# Editing a minibinder against the ferric uptake regulation protein

The starting design is a 66-residue minibinder whose two helices and connecting loop rest against the ferric uptake regulation protein of Pseudomonadota, a regulator of bacterial iron metabolism.

Target sequence: MPEERSELRKAGLKVTHPRLQILKLLEETPQKHMTADEIYRSLMSGGEEIGLATVYRVLNQFESAGLVRKHLFTDAGGTSTQACYELDEGGHHDHMVCEDTGKVIEFYDEQIEKRQEEIAREHGYEIVNHSLVMYVRPIKKA

Starting binder sequence: SPAEELRDAEEELREFQRALIIRTGQHREMKRNNDLDADLMARALRELRQDIVNGKAKVRRARAAQ

Predicted complex (target, then binder):
Amino acid sequence: MPEERSELRKAGLKVTHPRLQILKLLEETPQKHMTADEIYRSLMSGGEEIGLATVYRVLNQFESAGLVRKHLFTDAGGTSTQACYELDEGGHHDHMVCEDTGKVIEFYDEQIEKRQEEIAREHGYEIVNHSLVMYVRPIKKA
Amino acid sequence: SPAEELRDAEEELREFQRALIIRTGQHREMKRNNDLDADLMARALRELRQDIVNGKAKVRRARAAQ
Repeated sequence: MPEERSELRKAGLKVTHPRLQILKLLEETPQKHMTADEIYRSLMSGGEEIGLATVYRVLNQFESAGLVRKHLFTDAGGTSTQACYELDEGGHHDHMVCEDTGKVIEFYDEQIEKRQEEIAREHGYEIVNHSLVMYVRPIKKA
Repeated sequence: SPAEELRDAEEELREFQRALIIRTGQHREMKRNNDLDADLMARALRELRQDIVNGKAKVRRARAAQ
């Protein structure tokens, strides 16, 4: 894992086994977003004995160092929440959440971004940060 | 060195103690919001409490080695 060691050092973090394993997992995951439970269970399936307290500690350290973003998603009914984590790749993304499957879809659209900036300026503000989440379902064909 | 080991043990213990305060508050909020990971956080808190017990013992051993 030479690439992961380098990323940790660039972020100002000492190289440790839990940090390497969690970073590798986030880099290799096809889903792009993982909950803490998914991370913990994937580590256990891989034979790692990394505790839950350590998983949360590493994720917090990664978030503080700018390696990871944390997103809090609410279900469609507004009744429950859950955090997901992804690598911070330096680009801004908005999210769609499929109500039927819970699948998270990342997207970026320049026209949406420009319009959000225009709205803020029309009210006398500039955007410092924002997050757009759309709750969606598959289009049914007739 | 023995001095470095003591300093590292003390810093690690302080990190655990700070995390306990923060994550206890997070757990309360997770329960209020019906967060799907509330039970997972409770398990993490139990582990962290044990880490603090072990950390205090580690500091005592490192101090005695001075």

The binder's loop, N34 to D37, runs alongside target T79 to Q82, held by side-chain and backbone hydrogen bonds. On the second helix, binder L40, M41 and A44 cover a hydrophobic patch around target L52 and Y56, while binder E47 hydrogen-bonds to the nearby target backbone. From the first helix, binder R23 also reaches target Y56. All structures and binding outcomes here are computational estimates, and none has been measured.

Each variant is compared with the reference, the best design so far, which at first is the starting design.

## 1. N34Y+D35T

The N34Y+D35T variant ranks far worse, and the reference stays. Binder N34 originally hydrogen-bonds to the backbone of target T79, and binder D35 to target T81. The variant cannot be placed reliably, so its contacts are unknown. A bulky ring and a branched side chain may disrupt the loop's fit, but their effects cannot be separated.

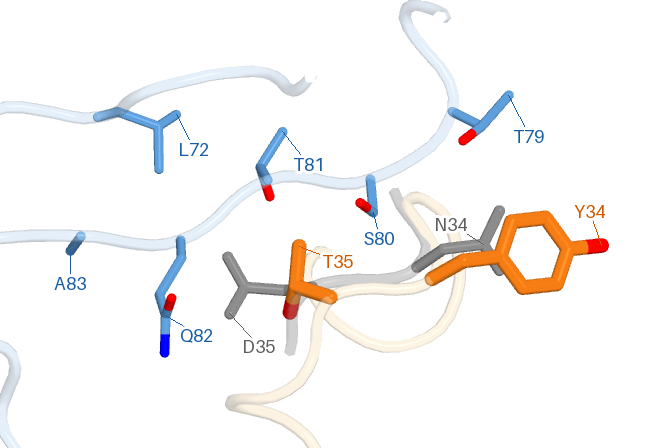
N34Y+D35T is laid onto the reference pose near target T79 to Q82, with old side chains gray, new ones orange and target residues blue. The close-ups each come from a single predicted structure, whose polar contacts are dashed; the text follows the consensus of the predictions, so the two can differ.

## 2. R23L+D37L

With R23L+D37L, predicted binding is about the same, and neither edit is kept. Binder L23 still touches target Y56 but loses arginine's hydrogen bond, and binder L37 trades a hydrogen bond with target Q82 for contact with target T35. The first helix gains contacts with target R57, which may offset losses that include the bond from binder D35 to target T81.

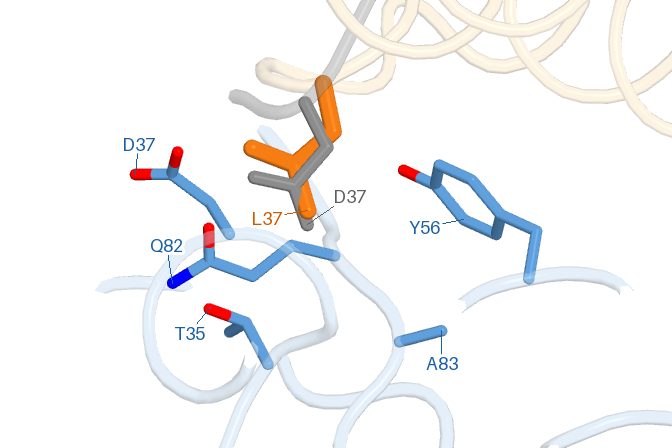
D37L is shown with target T35, D37, Y56, Q82 and A83.

## 3. N34R+L36I

N34R+L36I is predicted to bind more weakly and is set aside. Binder I36 preserves leucine's contacts with target S80 to Q82. Binder R34 lies against target T79 and forms a backbone hydrogen bond with target T81, but asparagine's bond to the T79 backbone disappears. That loss may matter, though isoleucine's branching could also strain the loop.

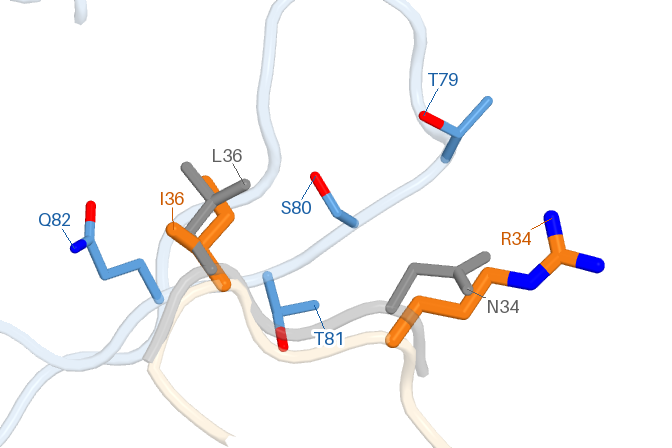
N34R+L36I appears beside target T79, S80, T81 and Q82.

## 4. A19S

A19S ranks better and becomes the reference. On the first helix, binder A19 has no consistent contact with the target, whereas serine grazes target R57, and binder E15 now meets that arginine too. A small polar group may suit this charged neighbour, although such light contacts explain little of the gain.

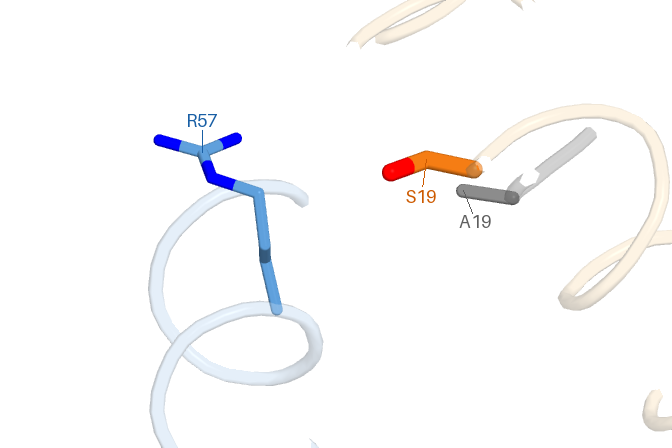
A19S is shown with target R57.

## 5. N33T+L48D

The modelled interaction gets stronger with N33T+L48D, and both edits are carried forward. At the end of the first helix, binder T33 hydrogen-bonds to target T81, which asparagine only brushes. On the second helix, binder D48 replaces leucine's faint contact with target A53 with a salt bridge to target R57. Binder F16 and S19 also settle against that arginine. Either new polar contact could contribute, since the edits arrive together.

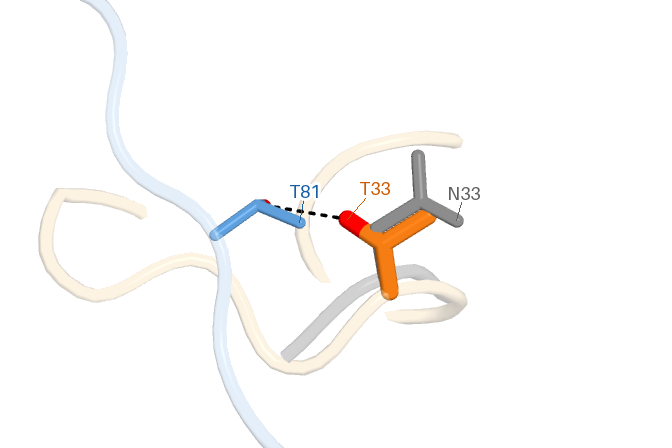
N33T is drawn next to target T81.

## 6. D35E

D35E ranks worse, so aspartate stays in the loop. Binder D35 sits against target T81 and hydrogen-bonds to it, while glutamate only skims target L72 and T81. Binder T33 and N34 lose hydrogen bonds as well. Because the charge is unchanged, the likely problem is length: an extra methylene may push the carboxylate out of position and unsettle its neighbours.

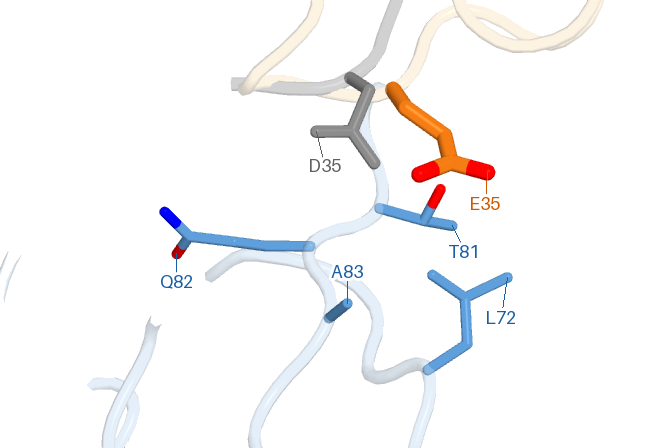
D35E is shown among target L72, T81, Q82 and A83.

## 7. R23M

R23M is predicted to bind more tightly and becomes the reference. Before this edit, binder R23 has come to lie near target R57, putting positive charges together. Methionine removes that repulsion and rests against the ring of target Y56, both plausible benefits. Along the same helix, binder E15 gains a salt bridge to target R19, and binder Q26 a hydrogen bond to target N60. Leucine brings no net gain in variant 2, but there it accompanies D37L and replaces an arginine that still makes a hydrogen bond.

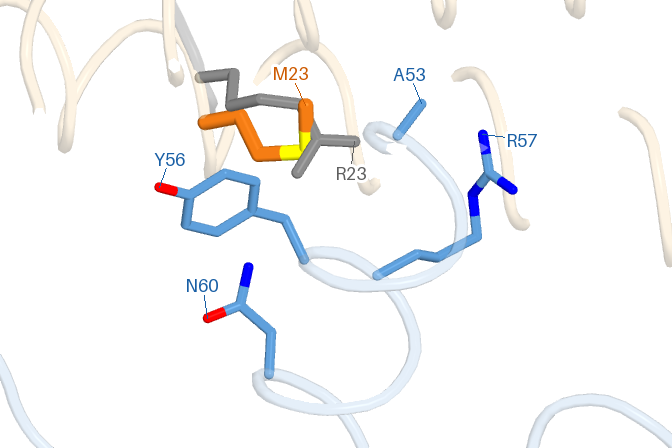
R23M appears with target A53, Y56, R57 and N60.

## 8. M41I

M41I leaves the ranking about level and is not kept. Both side chains reach from the second helix to target Y56, suggesting that either hydrophobic shape can cover this part of the ring.

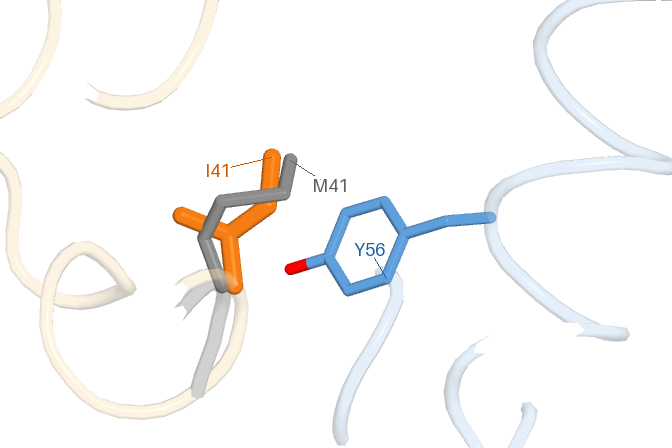
M41I is shown beside target Y56.

## 9. L40Y

For L40Y, the modelled interaction is essentially unchanged, so leucine stays. Binder L40 touches target D37, L52 and Y56. Tyrosine gives up the Y56 contact, keeps the others and hydrogen-bonds to target D37 and R41. These bonds may merely compensate for the lost packing and the cost of drawing polar groups out of water.

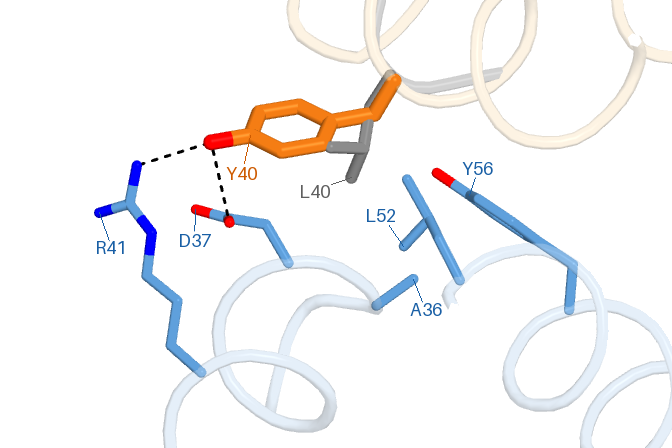
L40Y is drawn with target A36, D37, R41, L52 and Y56.

## 10. D51K

D51K ranks about the same, and the reference stands. On the second helix, binder D51 forms a salt bridge with target R57, whereas lysine makes only glancing contact with target A53, T54 and R57. The charge reversal may be tolerated because binder D48 still pairs with the arginine and a flexible lysine can turn away.

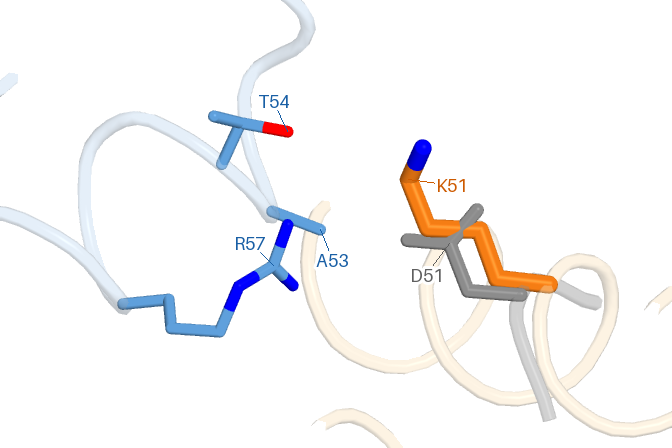
D51K is shown near target A53, T54 and R57.

## 11. L36Q

Predicted binding holds steady with L36Q, which is not adopted. Like leucine, binder Q36 contacts target Q82 and makes a backbone hydrogen bond with target T81. It adds a hydrogen bond to target S80 as binder N34 loses its own. This loop position seems to work mainly through its backbone.

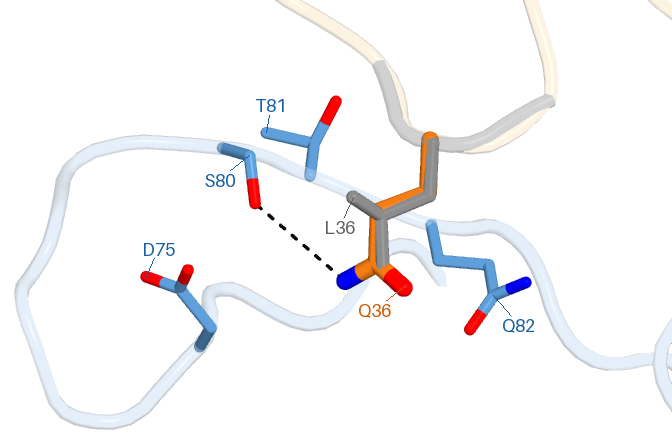
L36Q appears with target D75, S80, T81 and Q82.

## 12. A44V

A44V makes no clear difference to the ranking, so alanine remains. Binder V44 keeps alanine's contacts with target L52 and Y56 and adds target A53. However, binder L40 leaves target Y56, and binder E47 loses its hold on target L52. The extra bulk appears to redistribute contacts along the second helix without improving the fit.

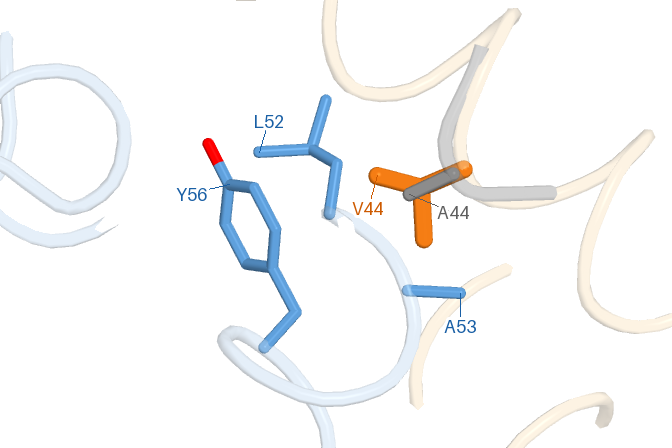
A44V is shown against target L52, A53 and Y56.

## 13. L36K+E47F

L36K+E47F is predicted to bind about as tightly as the reference and is not carried forward. Binder K36 keeps the backbone bond to target T81 and reaches target D75. Binder F47 cannot reproduce glutamate's hydrogen bonds to the backbone of target L52 and A53, and only brushes those residues. Either these bonds are dispensable or the lysine offsets their loss.

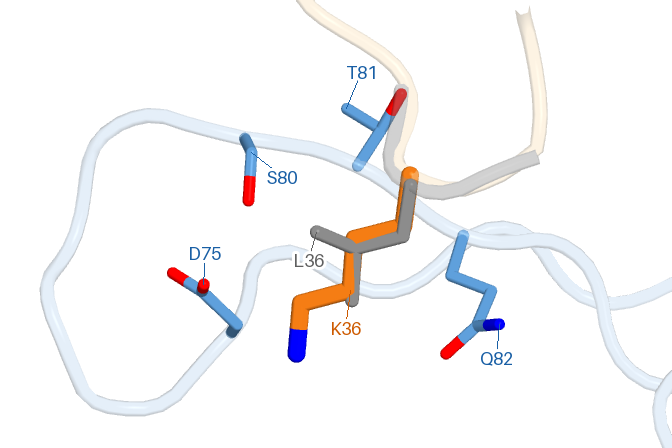
L36K is drawn beside target D75, S80, T81 and Q82.

## 14. T33E

T33E ranks on a par with the reference, which keeps threonine. Binder E33 loses threonine's hydrogen bond and close contact with target T81, while binder R43 gains a hydrogen bond to target Y40. The threonine therefore looks replaceable, hinting that L48D may be the more useful edit in variant 5.

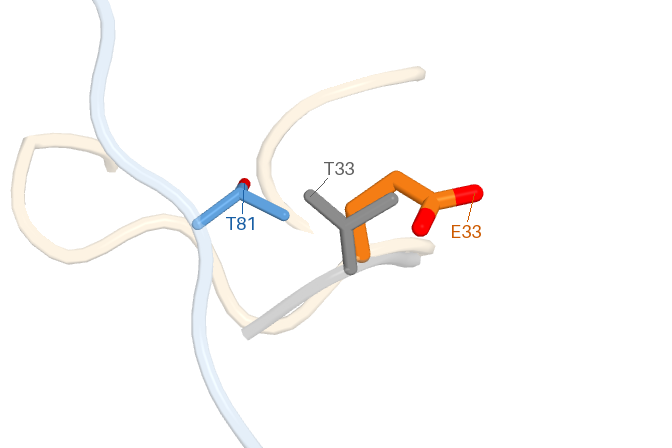
T33E is shown with target T81.

## 15. D48P

With D48P, the modelled interaction gets much weaker, and the edit is dropped. Binder P48 touches target A53 but cannot form aspartate's salt bridge to target R57. Proline also lacks the backbone amide hydrogen that a helix relies on, so the penalty may reflect a distorted second helix as well as the missing charge.

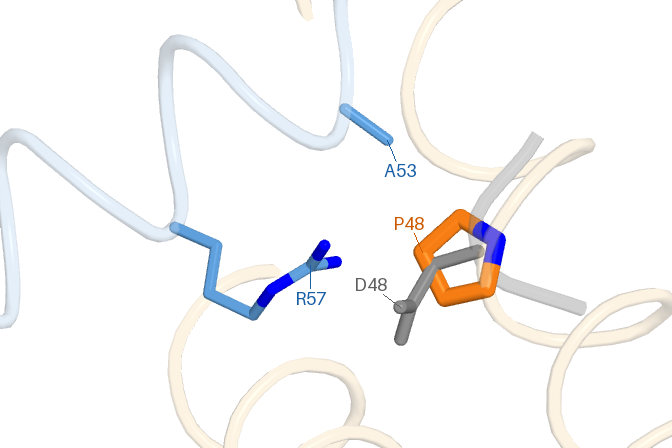
D48P appears near target A53 and R57.

## 16. A44G

A44G has little effect on predicted binding, and alanine is retained. Binder A44 lies against target L52 and Y56, while glycine only grazes target L52 and A53. Together with the valine result, this suggests that exact packing here matters little among small residues.

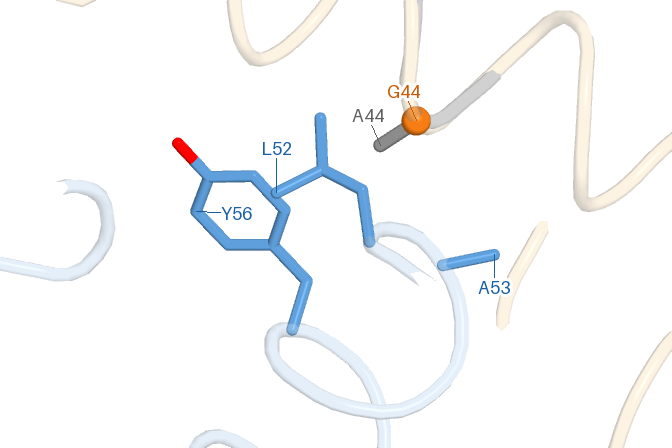
A44G is shown with target L52, A53 and Y56.

## The final design

The best design is variant 7, which carries A19S+R23M+N33T+L48D. It ranks far better than the start, and its interface is predicted with confidence.

Final binder sequence: SPAEELRDAEEELREFQRSLIIMTGQHREMKRTNDLDADLMARALREDRQDIVNGKAKVRRARAAQ

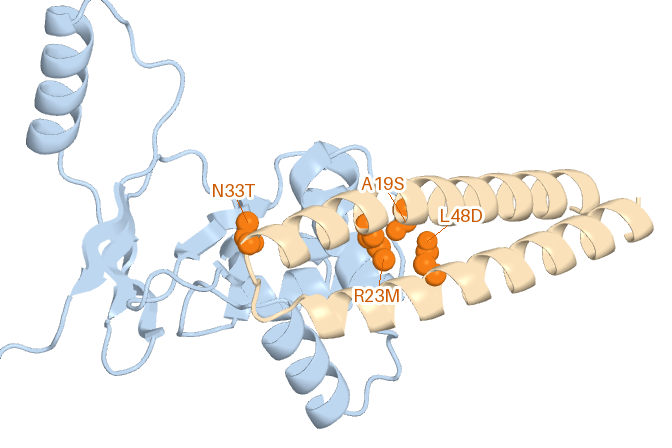
The final complex shows the target in pale blue and the binder in pale orange, with the side chains of A19S+R23M+N33T+L48D as orange spheres.

## What this target wants from a binder

The predictions favor a binder that covers target L52 and Y56 with hydrophobic side chains and complements the positive charge of target R57. On the binder, that means methionine over arginine at 23, serine over alanine at 19, and aspartate at 48. Binder positions 40, 41 and 44 complete the hydrophobic cover with some latitude, accepting tyrosine at 40, isoleucine at 41, and glycine or valine at 44.

Along target T79 to Q82, the predictions favor keeping the binder's short, polar N34 and D35 and the backbone hydrogen bond at 36. The evidence is cleanest for binder D35, since N34 changes only alongside other edits. Side chains at binder positions 33, 36 and 51 appear more forgiving, even where they make a hydrogen bond or salt bridge.

The modelled outcomes argue against longer or bulkier side chains at binder 34 and 35, a positive charge at binder 23 beside target R57, and proline in the helix at binder 48.